# Side-chain substitutions in a minibinder against a fimbrial protein

The target is a fimbrial protein from an unclassified member of the Enterobacter cloacae complex.

Target sequence: MFSRILALQLLILPHALLAQDVQLNFTSSVFFLNCEINTTSQYQIINLGDWKKESFTTVGSRSPAVPFNISLRCPGNSRLQVYFAGQADPNNGQLLALDDINDKDRGIGVRLMNASGNAYNINDYTPFRSVTSSSDTLSFQASYESTRPMNEIQPGPAVATMMFTMNYE

Starting binder sequence: MEYYLKKKDKDGNDIEGNIYLLSEEFYKPLKEKLKKRNLSFASAEDPEELVKLFEKILEEIEEELKEKGIIS

Predicted complex (target, then binder):
Amino acid sequence: MFSRILALQLLILPHALLAQDVQLNFTSSVFFLNCEINTTSQYQIINLGDWKKESFTTVGSRSPAVPFNISLRCPGNSRLQVYFAGQADPNNGQLLALDDINDKDRGIGVRLMNASGNAYNINDYTPFRSVTSSSDTLSFQASYESTRPMNEIQPGPAVATMMFTMNYE
Amino acid sequence: MEYYLKKKDKDGNDIEGNIYLLSEEFYKPLKEKLKKRNLSFASAEDPEELVKLFEKILEEIEEELKEKGIIS
Repeated sequence: MFSRILALQLLILPHALLAQDVQLNFTSSVFFLNCEINTTSQYQIINLGDWKKESFTTVGSRSPAVPFNISLRCPGNSRLQVYFAGQADPNNGQLLALDDINDKDRGIGVRLMNASGNAYNINDYTPFRSVTSSSDTLSFQASYESTRPMNEIQPGPAVATMMFTMNYE
Repeated sequence: MEYYLKKKDKDGNDIEGNIYLLSEEFYKPLKEKLKKRNLSFASAEDPEELVKLFEKILEEIEEELKEKGIIS
């Protein structure tokens, strides 16, 4: 008589094991998120130095290149490119134009480069590069570059503005 | 020292200034704030005062974005 009652109780006990399967369904799939641009890179002021117009002896003469970085925090490995947007120089569409009243031709623009000194165009994408998980740094340089002969360069304040965005593969 | 010497140079031969690199989150509000003031990046009777105003506007934008939780 006691043996048949025990078998009925064993059929009720297995139902408690079903609750453990819910734990396997809450795994996150939050992979391959975009990188976060560090707050210190959200806006930057890049000083290209102070130069006499006589430093620009021929068309295409450059001031010394000044490095700048975009610091990232990436959740995983990614491939990305940067788009630098701004007003193109009226004499050389590769260059970022200076900010000037009435879009006056100053005879000077801003050259963007990679860390090795290879030129980028304004309003174009950099080549794709790999970035690693956690912290990474995109490294660039900028300089003034003449677009007019020395005697046609207009001295004075040489301010320019550009926007950047990231594009992921 | 080189900066001080160039500030005293009044012949007007110098090429000097800043390049402003902005994320999209800063660029758009900056353009709106300049438009409301009837300013452009190039409009200046005094370029040094415009640079100071521009930098102050960027600080305002930074504070606003932090308050909204868009940046930390």

All structures and outcomes here are computed predictions, not laboratory measurements.

## The binder's strand and its supporting loop

The first mutant changes binder glutamate 24 to aspartate, phenylalanine 41 to alanine and alanine 42 to leucine. Glu24, in the first helix, touches target Met163 and Thr165; the two loop residues cover target Asp99 to Ile101 and Thr161. In this mutant, the predicted interaction is greatly weakened. Asp24 loses target Met163 and neither loop residue holds a contact, suggesting lost support beside the binder's strand.

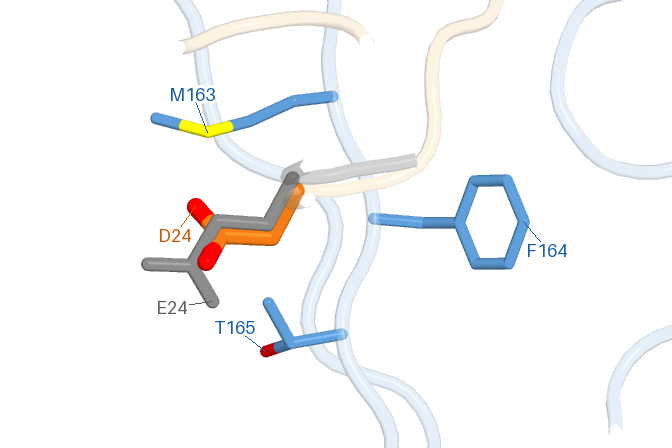
Glutamate 24 to aspartate, with the old side chain gray, the new orange, and target Met163, Phe164 and Thr165 blue. These views use one predicted model apiece and draw its polar contacts as dashes; only those that persist from model to model count as bonds in the text.

Consider next isoleucine 19 to tyrosine with leucine 21 to phenylalanine. In the binder's strand, Ile19 meets target Leu48, Val110 and Ala160, while Leu21 lies among target Phe68, Phe84 and Phe164. The pair severely hurts predicted binding. No reliable pose emerges, possibly because two aromatic rings overfill this hydrophobic groove.

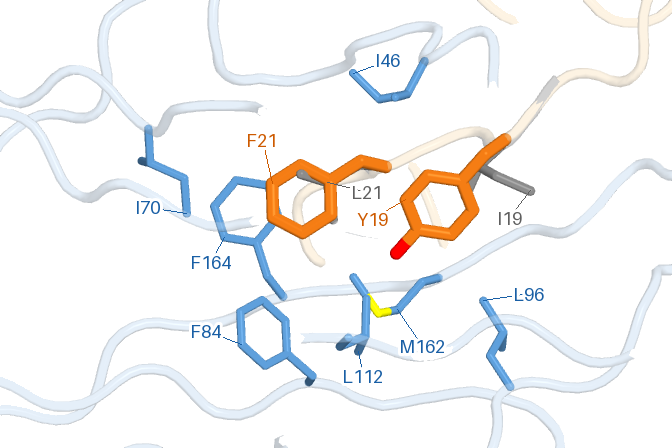
Isoleucine 19 to tyrosine and leucine 21 to phenylalanine, with target Ile46, Phe84 and Phe164.

Isoleucine 19 to tyrosine recurs with phenylalanine 41 to histidine, replacing the loop ring that touches target Asp99 and Thr161. Introduced into the baseline, these substitutions sharply impair modelled binding. The binder again cannot be placed with confidence; both sites may disfavor added polarity.

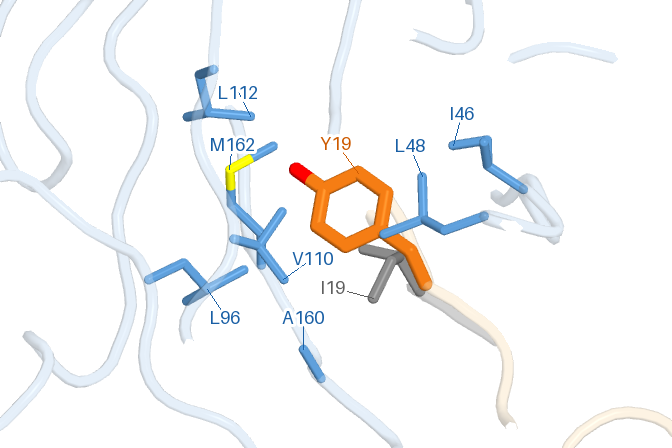
Isoleucine 19 to tyrosine, with target Leu48, Val110 and Ala160.

## The surface around target Tyr43 and Ile45

The next mutant changes asparagine 18 to valine in the strand and leucine 58 to methionine in the second helix. The old residues touch target Ile45 and Tyr43, respectively. In a word, the prediction is better, and this becomes the baseline. Both contacts persist, and Val18 adds target Asn47. Valine's preference for strands and nonpolar neighbors may contribute, though its effect is not isolated.

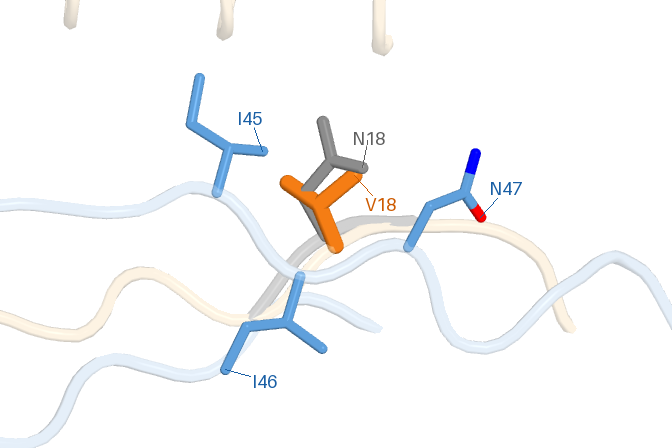
Asparagine 18 to valine, with target Ile45, Ile46 and Asn47.

In the second helix, phenylalanine 54 to valine accompanies the reversion of methionine 58 to leucine. Both old residues rest on target Tyr43, and Phe54 also on target Ile45. Here the computed interaction is strengthened, and both substitutions are carried forward. Leu58 keeps its partner, whereas Val54 has no stable target contact. Binder Ile15, Gly17 and Ile19 gain contacts, so removing bulk may let the strand settle.

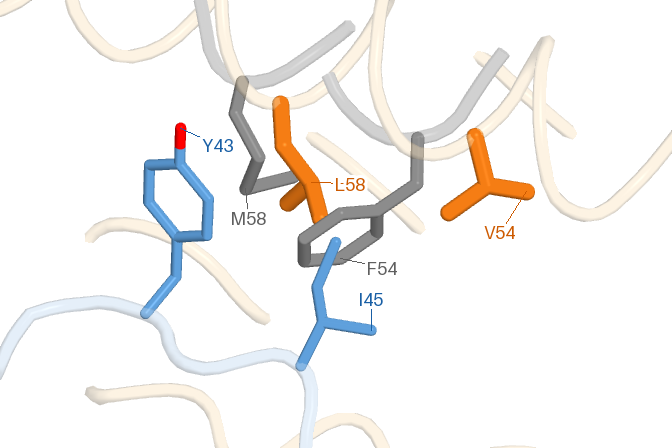
Methionine 58 to leucine and phenylalanine 54 to valine, with target Tyr43 and Ile45.

Take now asparagine 13 to aspartate, tyrosine 20 to phenylalanine and glutamate 25 to alanine. Loop residue Asn13 hydrogen-bonds to the backbone of target Lys53, strand residue Tyr20 covers target Ile45, Val159 and Thr161, and helical Glu25 grazes target Gln42. The combination helps predicted binding and becomes the baseline. Phe20 and Ala25 keep the same partners while Asp13 loosens, so the contacts do not readily explain the gain.

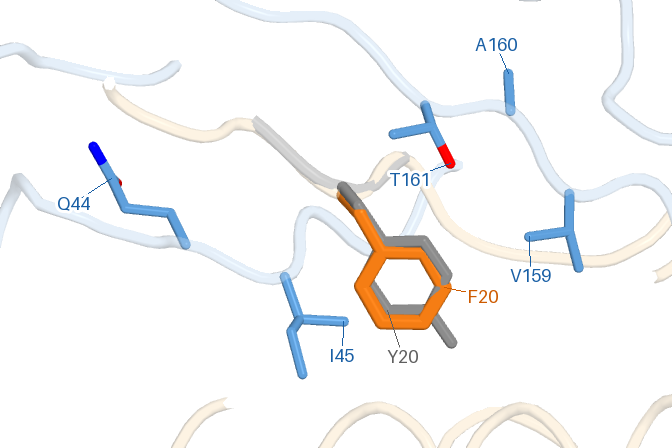
Tyrosine 20 to phenylalanine, with target Ile45, Val159 and Thr161.

Phenylalanine 26 to proline and isoleucine 71 to alanine alter the first helix and the binder's tail. Both old residues touch target Gln42, and Phe26 also meets target Tyr43. Placed in the baseline, the pair greatly impairs expected binding. The binder adopts another pose, with Pro26 against target Pro157, perhaps because proline removes aromatic packing and strains the helix.

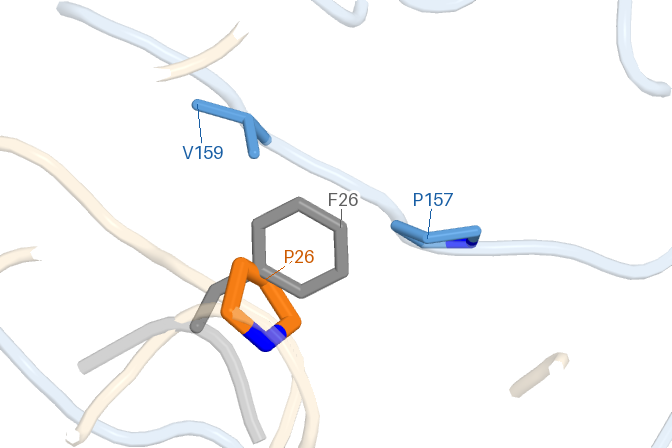
Phenylalanine 26 to proline near target Pro157 and Val159, with the old binder superposed on the new pose.

Valine 18 to tyrosine comes with alanine 42 to lysine. Val18 lies along target Ile45, Ile46 and Asn47, and Ala42 touches target Asp100. The computed verdict is worse. Tyr18 retains those neighbors and Lys42 forms a salt bridge with target Asp103, leaving the decline without an obvious cause.

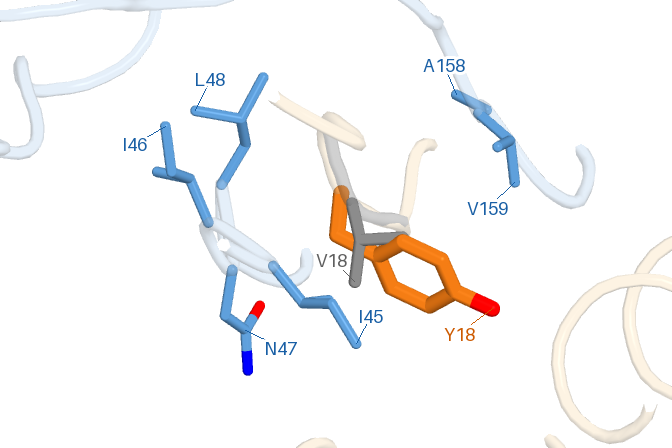
Valine 18 to tyrosine, with target Ile45, Asn47 and Ala158.

Another mutant combines aspartate 11 to asparagine, phenylalanine 20 to tryptophan and glutamate 24 to glycine. Loop residue Asp11 brushes target Lys52, Phe20 covers target Ile45, Val159 and Thr161, and Glu24 meets target Met163 and Thr165. The predicted strength of the interaction is roughly preserved, and the baseline stands. The pose differs, however: Trp20 pairs with the backbone of target Gln44 and Ile46, and Gly24 with target Gly49. These bonds may compensate for the original pairing.

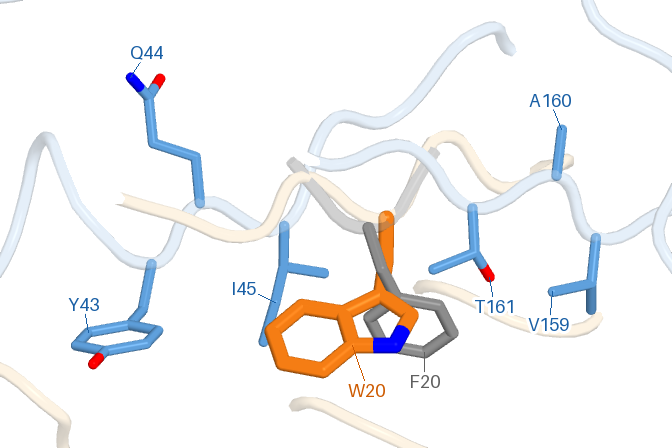
Phenylalanine 20 to tryptophan, with target Gln44, Ile45 and Thr161.

## The floor of the groove

We turn to isoleucine 19 to tyrosine, valine 51 to phenylalanine and leucine 58 to phenylalanine. Ile19 sits against target Leu48, Val110 and Met162, while the two helical residues touch target Val159 and Tyr43, respectively. The set badly hurts modelled binding. Tyr19 reaches additional groove residues, including target Phe68 and Ala142, and both phenylalanines keep the old partners, but binder Asp14 loses contacts. The added bulk may disturb the strand's seating.

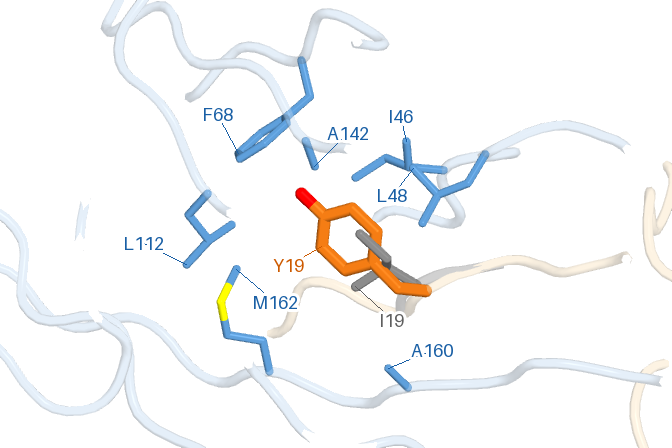
Isoleucine 19 to tyrosine, with target Leu48, Phe68, Ala142 and Met162.

Glycine 17 to alanine is paired with tyrosine 27 to arginine. The strand's Gly17 hydrogen-bonds through its backbone to target Leu48 and Tyr144; helical Tyr27 lies over target Thr161 and Met163. Swapped into the baseline, the pair strongly impairs predicted binding. Ala17 keeps both bonds but sets a methyl group against target Tyr144 and Ala158, while Arg27 loses target Thr161. Crowding, lost aromatic packing or both could be responsible.

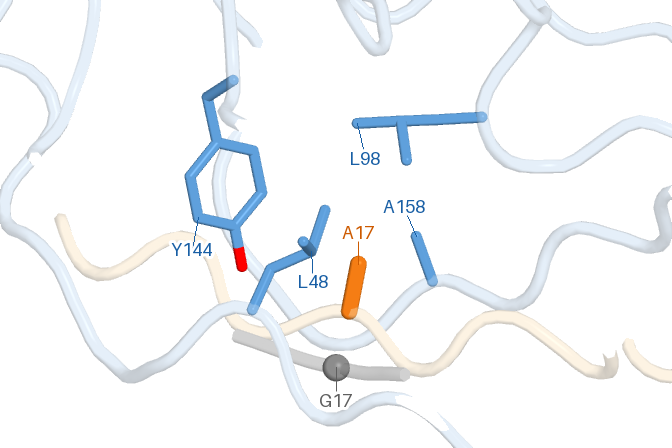
Glycine 17 to alanine, with target Leu48, Tyr144 and Ala158.

Next come isoleucine 15 to proline, phenylalanine 20 to tryptophan and alanine 25 to leucine. Ile15 pairs with the backbone of target Trp51 and nestles among target Phe56, Ile108 and Tyr144; Phe20 covers the patch around target Ile45, and Ala25 skims target Gln42. In short, the prediction is far worse. No dependable pose forms, plausibly because proline lacks the amide hydrogen used in strand pairing.

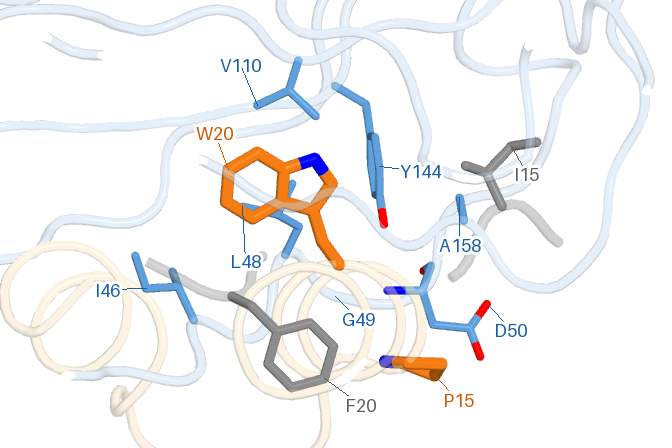
Isoleucine 15 to proline and phenylalanine 20 to tryptophan, superposed on the earlier pose, with target Ile46, Leu48 and Tyr144.

## The rim at target Gln42 and Thr161

Serine 23 to asparagine joins phenylalanine 26 to serine and phenylalanine 41 to leucine. Ser23 closes the strand with hydrogen bonds to target Gln42, Phe26 touches target Gln42 and Tyr43, and Phe41 meets target Asp99 and Val159. In this mutant, the modelled interaction is much weakened. The pose shifts, Asn23 keeps only the backbone pairing among those bonds, and Ser26 and Leu41 pack less extensively. Together these losses probably loosen this end of the interface.

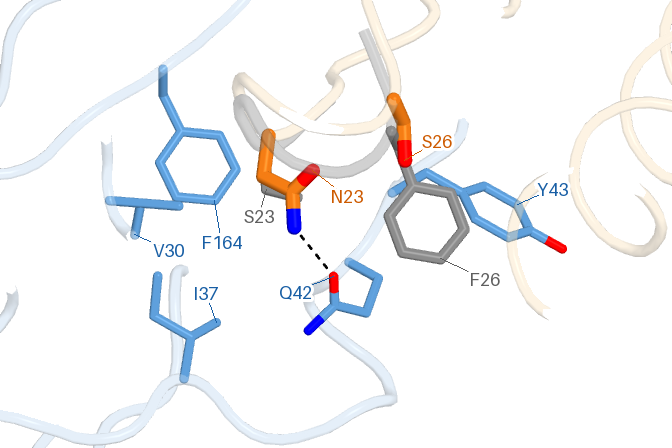
Serine 23 to asparagine and phenylalanine 26 to serine, with target Gln42, Tyr43 and Phe164.

Consider leucine 22 to phenylalanine with phenylalanine 41 to histidine. The strand's Leu22 leans on target Tyr43, and Phe41 on target Asp99 and Val159. The pair greatly hurts expected binding. In a shifted pose, Phe22 reaches target Thr161, binder Tyr27 loses that residue, and His41 disengages. The new ring at 22 may displace its neighbors while the loop loses a hydrophobic anchor.

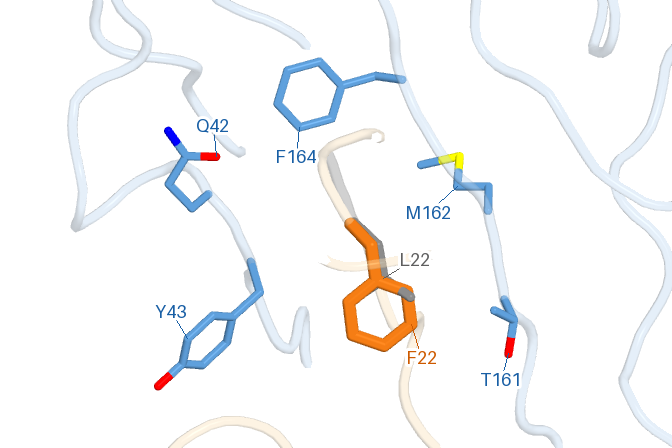
Leucine 22 to phenylalanine, with target Tyr43 and Thr161.

Valine 18 to glutamate and phenylalanine 20 to histidine replace strand residues that both touch target Ile45 and pair with the backbone of target Ala160. Introduced into the baseline, they impair predicted binding. Glu18 now pairs with target Gln42 and Gln44, and His20 with target Gln44 and Ile46. This repositioning suggests that polar replacements suit the original, largely nonpolar patch less well.

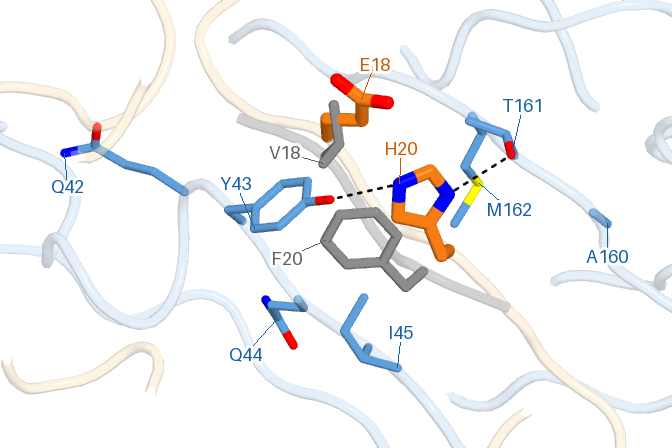
Valine 18 to glutamate and phenylalanine 20 to histidine near target Tyr43, Ile45 and Thr161, with the old binder superposed on the new pose.

## The interface as a whole

The best design is the sixth mutant: MEYYLKKKDKDGDDIEGVIFLLSEAFYKPLKEKLKKRNLSFASAEDPEELVKLVEKILEEIEEELKEKGIIS

It carries asparagine 13 to aspartate, asparagine 18 to valine, tyrosine 20 to phenylalanine, glutamate 25 to alanine and phenylalanine 54 to valine. Its interface is confidently modelled, and its predicted binding is far better than that of the starting design.

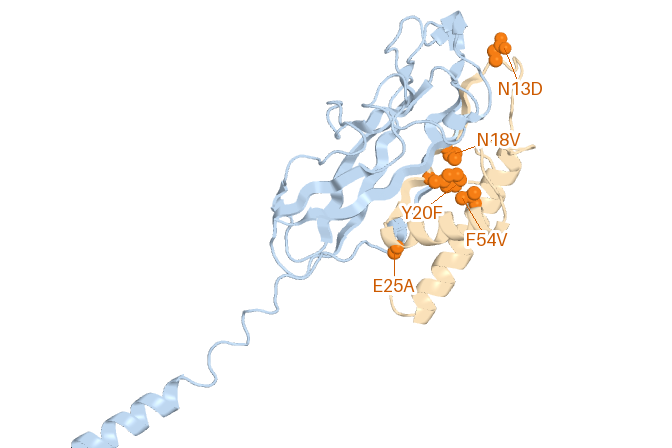
The final complex, with the target pale blue, the binder pale orange and side chains that differ from the start as orange spheres.

The predictions favor a binder strand, residues 14 to 23, that pairs with target backbone on both sides of a hydrophobic groove. Facing inward, they favor aliphatic Ile15, Ile19 and Leu21, glycine at 17, and a small hydrogen-bonding Ser23 beside target Gln42. Facing outward, they favor nonpolar Val18, Phe20 and Leu22, supported by the binder's aromatic Phe26, Tyr27 and Phe41, with a compact residue at 54.

They disfavor designs with tyrosine at binder position 19, proline at 15 or 26, larger residues at 17, 21 or 22, glutamate and histidine together at 18 and 20, or loss of Phe41. Because every substitution is tested alongside others, these individual preferences remain inferences. Overall, a well-seated strand appears to matter more to predicted binding than extra contacts from larger side chains.